A proline set within a helix is the most distinctive residue of this site, offering a small nonpolar ring among charged and polar neighbours. The target is the ribosomal subunit interface protein of Candidatus Doudnabacteria, or possibly one domain of it, and the binder is a nanobody.

Target sequence: MNITIKTTNFKLTNAIREYVENKLKSLYRHSGKLQIARIELEFLETKHTGEKYRAEATVDAPHAVYRAESTMTDLYASIDTLIPKIVTQIEKNKEKSVSKNRKAQRELKAQQ

Starting nanobody: EVQLVESGGGLVQAGGSLRLSCVASGINISSNSLAWYRQPPGNERDWVATIPPDRTYYADSVKGRFTVSRDNAKNTLYLQMNSLEPEDTATYYCWDTNNLIWGQGTLVTVSS

Every structure and binding outcome here is computed, and none is measured. Residues are numbered sequentially along each chain, not by an antibody scheme, and all mutations are in the binder.

At the start, the binder's Tyr37, Trp95 and Trp102 gather around that proline, the target's Pro84, while its Trp47 lies against the target's Met72 and Thr81. Each design builds on the best so far, called the working design.

## Design 1: positions 57 and 100

With isoleucine in place of Tyr57 and glutamate in place of Leu100, the target is predicted to be bound far worse than by the starting design. In CDR2, Tyr57 hydrogen-bonds to the target's Asp74, which isoleucine's side chain cannot do. In CDR3, Leu100 rests on the target's Ser26, Leu27 and Ile83, a largely nonpolar patch that may resist a charge. No reliable complex emerges, and either mutation could be responsible.

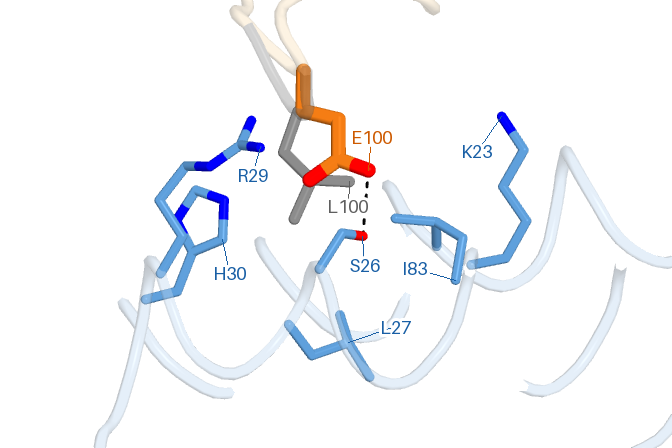
Glutamate in place of Leu100 near the target's Ser26, Leu27 and Ile83, with the old side chain gray, the new one orange and target residues blue. Here and below, any dashes link polar atoms that lie close in one sampled model; the text goes by what most predictions agree on, which may be fewer bonds.

## Design 2: positions 52, 98 and 100

The predicted outcome for serine in place of Pro52, aspartate in place of Asn98 and isoleucine in place of Leu100 is a large gain. Position 98, in CDR3, keeps its backbone hydrogen bond to the target's Ser26, and its new negative charge adds a salt bridge to Lys23. Ile100 shifts onto the target's His30 and Val87, while the binder's Arg55 settles against the target's Tyr76. Position 52, in CDR2, makes no lasting contact before or after.

The salt bridge is a plausible contributor, but this design cannot apportion credit. All three mutations enter the working design.

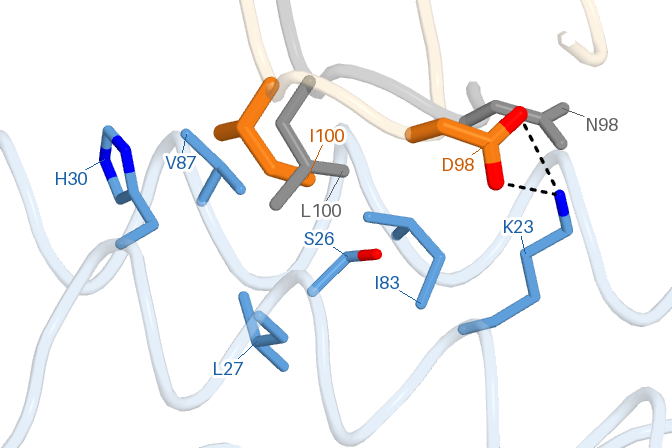
Isoleucine in place of Leu100 and aspartate in place of Asn98, with the target's Lys23, Ser26, His30 and Val87.

## Design 3: positions 55, 95 and 100

Next to the working design, a variant with isoleucine in place of Arg55, valine in place of Trp95 and tyrosine in place of Ile100 is predicted to bind far worse. It has no dependable pose. Valine offers the target's Pro84 much less surface than tryptophan, isoleucine may not reach the target's Tyr76, and tyrosine may crowd its His30 and Val87.

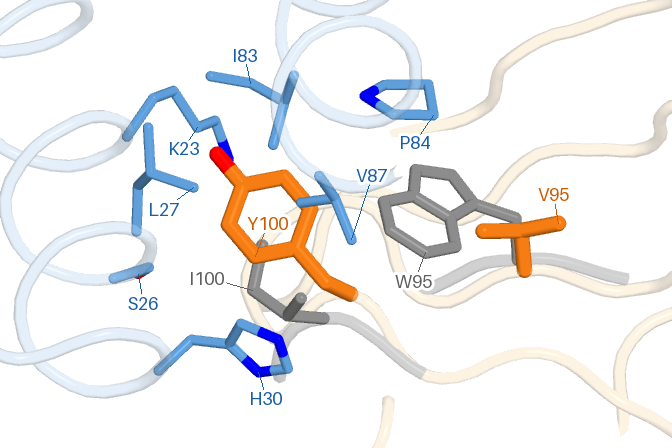
Tyrosine in place of Ile100 and valine in place of Trp95, overlaid on the earlier pose near the target's His30, Pro84 and Val87.

## Design 4: positions 97 and 98

With glutamine in place of Thr97 and arginine in place of Asp98, the modelled grip loosens sharply. Thr97, in CDR3, fits against the target's Lys23 and Ile83, where glutamine may be too long. Arginine puts a positive charge where aspartate pairs with that lysine. Repulsion is a reasonable guess, though the placement is too uncertain to show it.

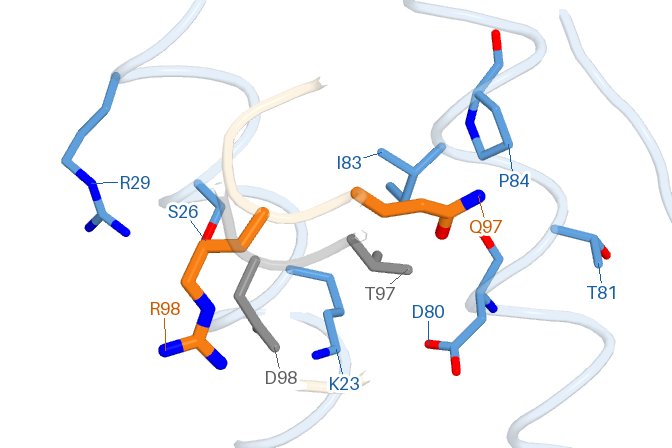
Glutamine in place of Thr97 and arginine in place of Asp98, overlaid on the earlier pose near the target's Lys23, Ser26 and Ile83.

## Design 5: positions 55, 95 and 98

With serine in place of Arg55, histidine in place of Trp95 and glycine in place of Asp98, computed affinity comes out far behind the working design's. The mutations shrink the side chains facing the target's Tyr76 and Pro84 and remove the charge that pairs with its Lys23. No convincing complex forms, and the three effects cannot be separated.

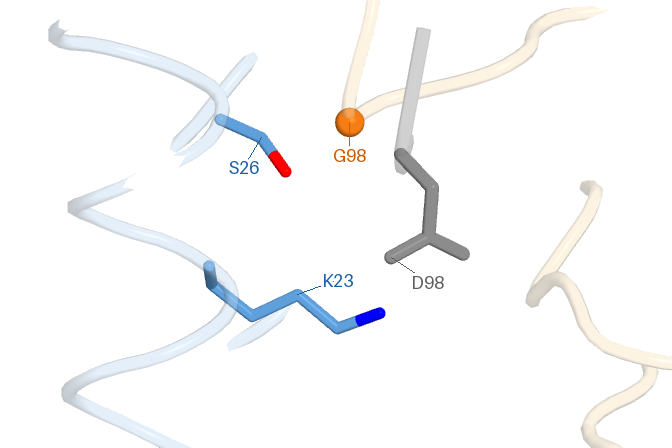
Glycine in place of Asp98, overlaid on the earlier pose beside the target's Lys23 and Ser26.

## Design 6: positions 33 and 98

Given glutamate in place of Ser33 and leucine in place of Asp98, the target is expected to be bound far worse. Ser33, in CDR1, hydrogen-bonds to the target's Asp80, so glutamate could bring like charges together. Leucine cannot form the salt bridge to the target's Lys23. The model finds no trustworthy pose to check either idea against.

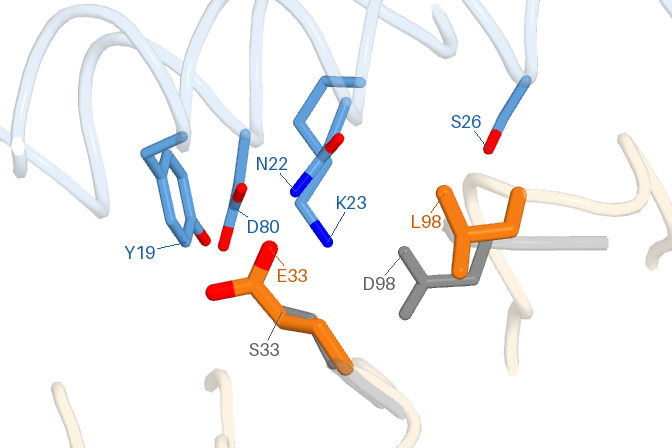
Leucine in place of Asp98 and glutamate in place of Ser33, overlaid on the earlier pose near the target's Lys23 and Asp80.

## Design 7: positions 57 and 95

For arginine in place of Tyr57 and valine in place of Trp95, the predicted outcome is a large loss. In the working design, Tyr57 lies across the target's Asp74, Tyr76 and Ala77 and hydrogen-bonds to Asp80. Arginine might seem suited to those acids, but it arrives with the loss of the large ring on the target's Pro84. The binder's position is unresolved, and arginine's own effect is unknown.

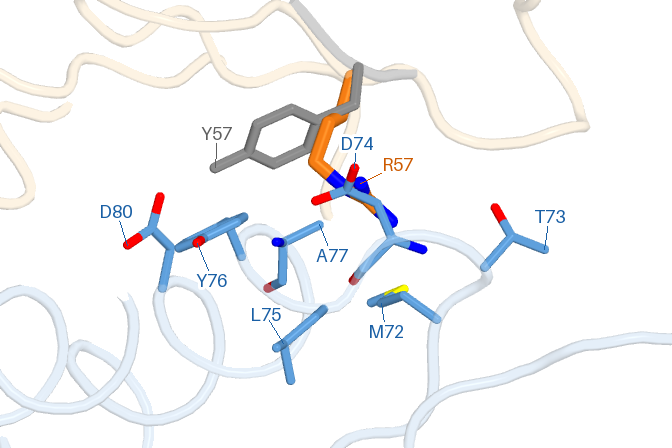
Arginine in place of Tyr57, overlaid on the earlier pose among the target's Asp74, Tyr76, Ala77 and Asp80.

## Design 8: positions 57 and 97

Next to the working design, a variant with leucine in place of Tyr57 and arginine in place of Thr97 binds far worse in the prediction. Leucine gives up the hydrogen bond to the target's Asp80, and arginine brings bulk and positive charge toward its Lys23. Either might explain the lack of a credible pose.

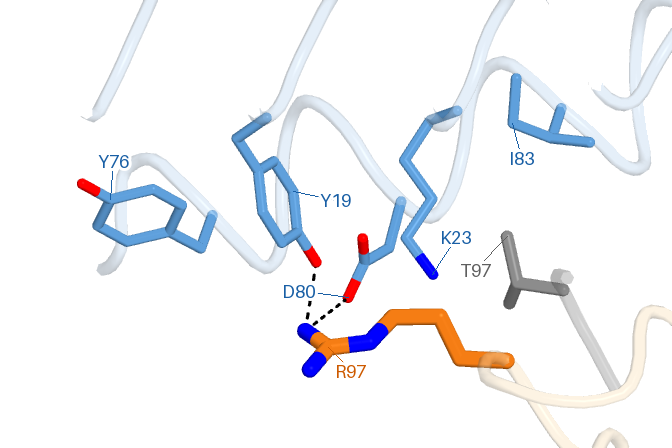
Arginine in place of Thr97, with the target's Lys23, Asp80 and Ile83.

## Design 9: position 98

With serine in place of Asp98, the predicted grip loosens greatly. The salt bridge to the target's Lys23 and the backbone bond to its Ser26 both vanish, leaving only a brush with Arg29. This single mutation isolates the aspartate's importance, and suggests that a small, neutral polar group cannot stand in for it.

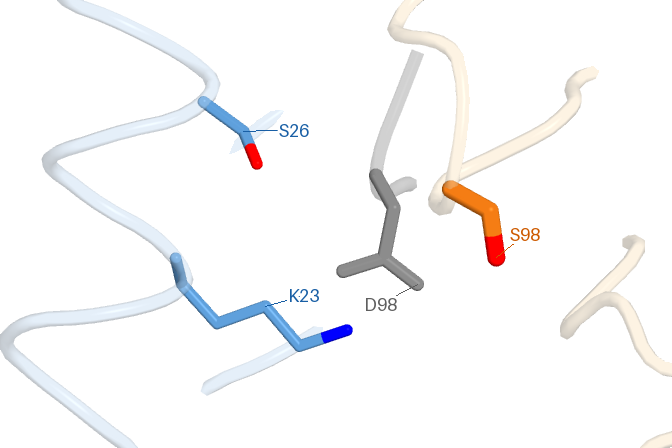
Serine in place of Asp98, beside the target's Lys23 and Ser26.

## Design 10: position 98

With leucine in place of Asp98, modelled affinity comes out far behind. Leucine branches like aspartate but is uncharged, and it only grazes the target's Ser26 and Arg29. Together with the serine result, this points to negative charge as the useful property here.

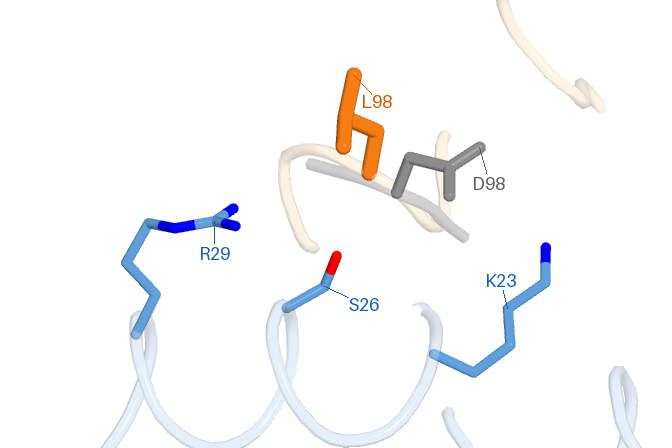
Leucine in place of Asp98, with the target's Lys23, Ser26 and Arg29.

## Design 11: position 97

With asparagine in place of Thr97, the target is predicted to be bound about as well as by the working design. Asparagine keeps the contact with the target's Ile83 but leaves Lys23. That lysine loses its salt bridge to the binder's Asp98 and gains a hydrogen bond from the binder's Ser33. The new bond may compensate, so the bridge itself is not always indispensable. Threonine stays.

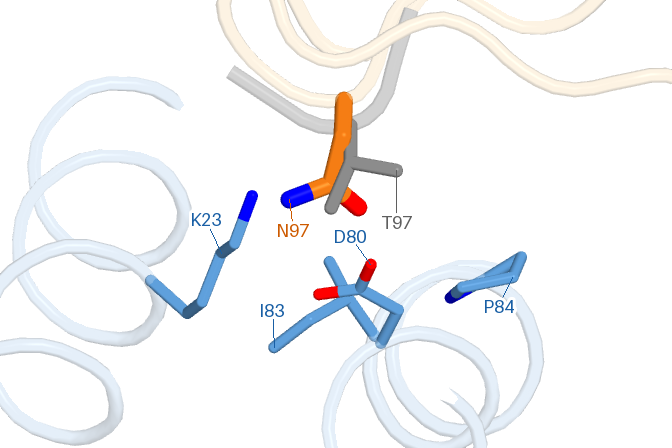
Asparagine in place of Thr97, with the target's Lys23 and Ile83.

## Design 12: positions 57, 97 and 100

The computed outcome for phenylalanine in place of Tyr57, isoleucine in place of Thr97 and leucine in place of Ile100 is a heavy loss, with no settled pose. The mutations look conservative, yet they remove two hydroxyls, including tyrosine's near the target's Asp80, and reshape the side chain against its His30 and Val87. Which matters most is unclear.

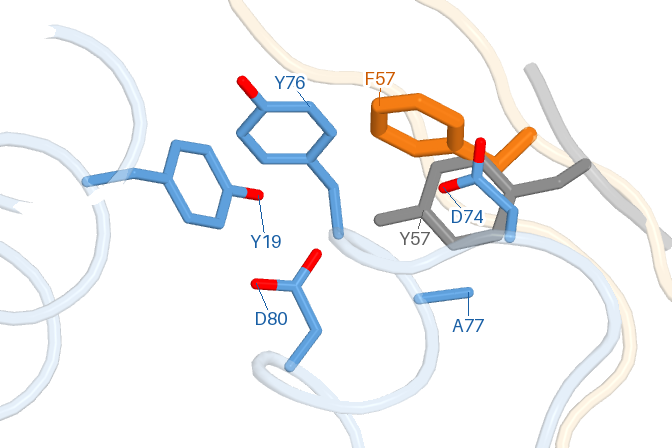
Phenylalanine in place of Tyr57, with the target's Asp74, Tyr76, Ala77 and Asp80.

## Design 13: positions 28 and 97

Next to the working design, a variant with serine in place of Asn28 and asparagine in place of Thr97 is predicted to bind about equally well. Position 28, in CDR1, has no consistent target contact with either residue. Asn97 again keeps the target's Ile83 and lets go of Lys23, suggesting that a compact polar residue suffices. Neither mutation is kept.

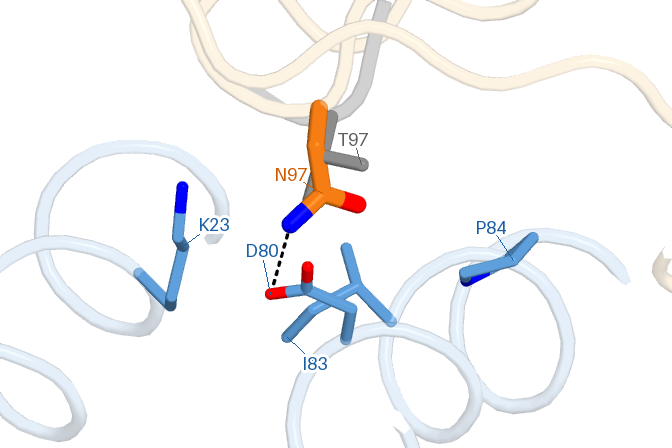
Asparagine in place of Thr97, near the target's Lys23, Asp80 and Ile83.

## Design 14: positions 55 and 57

With glycine in place of Arg55 and phenylalanine in place of Tyr57, the expected grip loosens drastically. CDR2 loses both a side chain that rests on the target's Tyr76 and a hydroxyl that can bond to its Asp80. Glycine may also make the loop more mobile, but the pose is too doubtful to say.

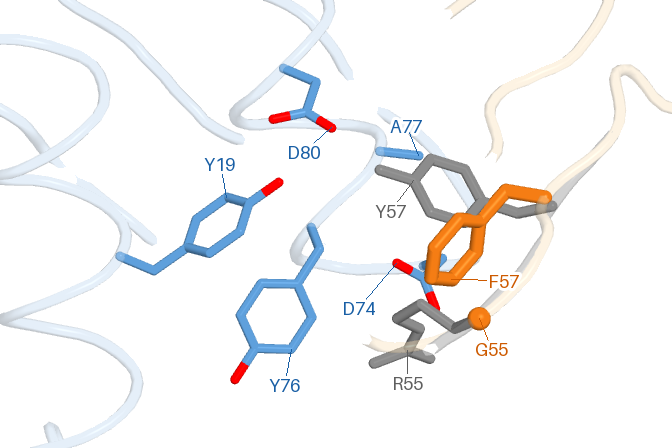
Phenylalanine in place of Tyr57 and glycine in place of Arg55, overlaid on the earlier pose near the target's Tyr76 and Asp80.

## Design 15: positions 57 and 100

With asparagine in place of Tyr57 and threonine in place of Ile100, predicted affinity comes out ahead. Asn57 gives up the ring's broad contact and the bond to the target's Asp80, but touches and hydrogen-bonds to Asp74. Thr100 keeps the target's His30 and Val87, adds Ser26, and hydrogen-bonds to His30. Branched like isoleucine but bearing a hydroxyl, threonine seems suited to this partly polar patch.

The binder's Arg55 and Asn99 also gain hydrogen bonds, to the target's Tyr19 and Arg29 respectively. Both mutations join the working design, and neither can claim the gain alone.

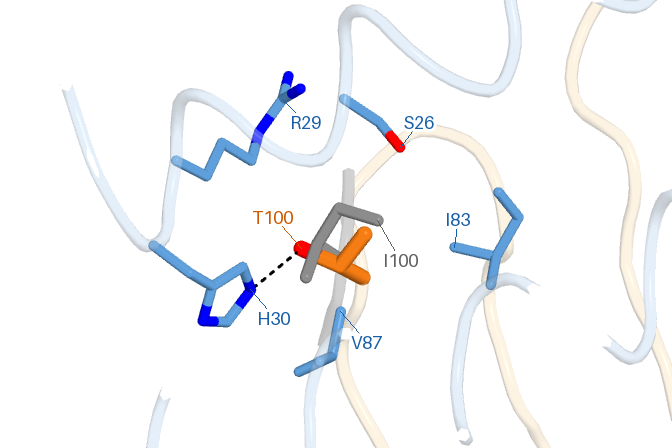
Threonine in place of Ile100, with the target's Ser26, His30 and Val87.

## Design 16: positions 33 and 98

With aspartate in place of Ser33 and serine in place of Asp98, the target is predicted to be bound far worse, and no reliable pose appears. Asp98, whose backbone now bonds to the target's Arg29, still pairs with Lys23, and serine alone proved costly there earlier. Moving the acid to position 33 brings no rescue, perhaps because it faces the target's Asp80.

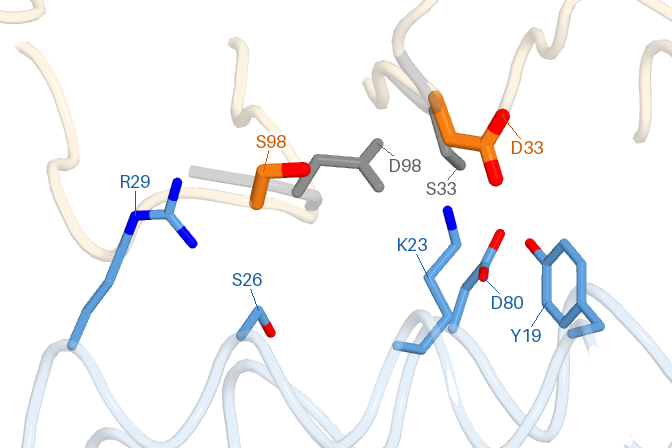
Serine in place of Asp98 and aspartate in place of Ser33, overlaid on the earlier pose near the target's Lys23, Arg29 and Asp80.

## Design 17: position 95

For phenylalanine in place of Trp95, the modelled outcome is a large loss. The smaller ring still meets the target's Pro84, but two hydrogen bonds disappear elsewhere: binder Arg55 to target Tyr19, and the backbone of binder Asp98 to target Arg29. Tryptophan's bulk may therefore set how the whole nanobody sits.

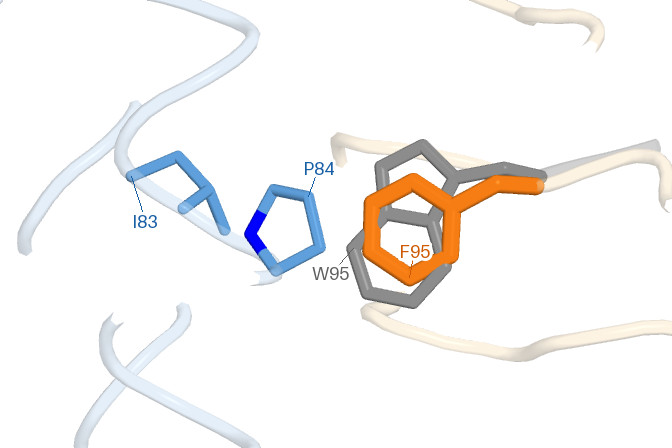
Phenylalanine in place of Trp95, with the target's Ile83 and Pro84.

## Design 18: position 33

Next to the working design, the variant with threonine in place of Ser33 is predicted to bind far better. Its hydrogen bond switches from the target's Asp80 to Lys23, which also keeps its salt bridge with the binder's Asp98. The added methyl may help orient the hydroxyl, though one exchanged bond does not fully explain so large a gain. The mutation is kept.

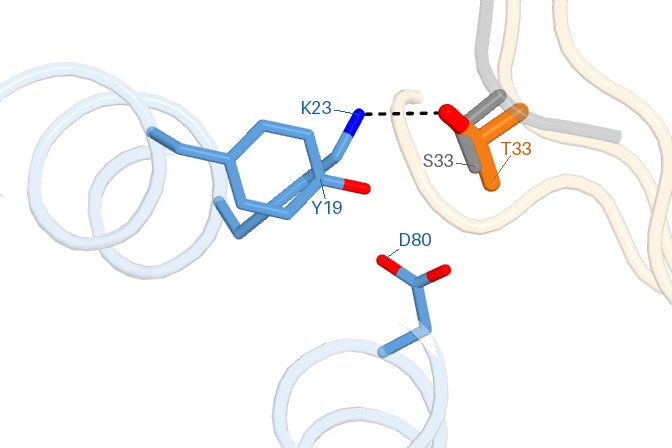
Threonine in place of Ser33, with the target's Tyr19, Lys23 and Asp80.

## What this target wants

Design 18 is the best overall, with a confidently modelled interface and predicted binding far better than the start. It carries Thr33, Ser52, Asn57, Asp98 and Thr100.

Final nanobody: EVQLVESGGGLVQAGGSLRLSCVASGINISSNTLAWYRQPPGNERDWVATISPDRTNYADSVKGRFTVSRDNAKNTLYLQMNSLEPEDTATYYCWDTDNTIWGQGTLVTVSS

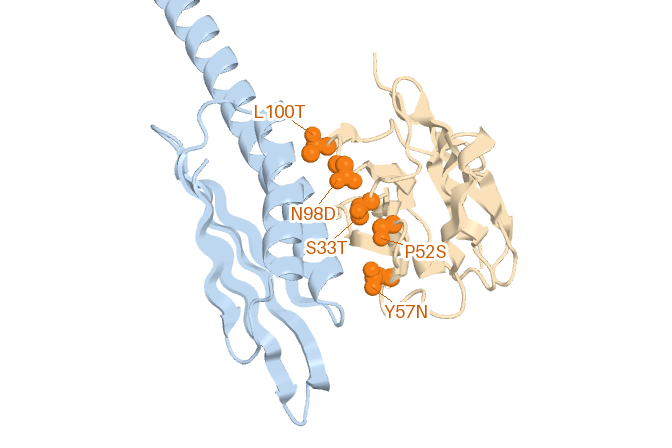
The whole final complex, with the target pale blue, the binder pale orange and side chains that differ from the start as orange spheres.

The predictions favor an aromatic cluster around the target's Pro84, made of the binder's Tyr37, Trp102 and especially Trp95, with Trp47 covering the target's Met72, Ala77 and Thr81. For the target's Lys23, they favor aspartate at binder position 98 and threonine at 33. These preferences at 33, 95 and 98 have the firmest support, because single mutations isolate them.

Elsewhere they favor compact polar side chains on the binder: threonine or asparagine at 97 against the target's Ile83, asparagine at 57 for its Asp74, Asn99 for its Arg29, and threonine at 100 for its His30 and Val87. The binder's Arg55 appears worth keeping, since in the final model it bonds to the target's Tyr19, rests on Tyr76 and forms a salt bridge with Asp80.

The predictions argue most clearly against shrinking the binder's Trp95 or removing the charge of its Asp98. Acids at 33, long side chains at 97, purely nonpolar residues at 57 and replacements for Arg55 also look unfavorable, though each is seen only alongside other mutations.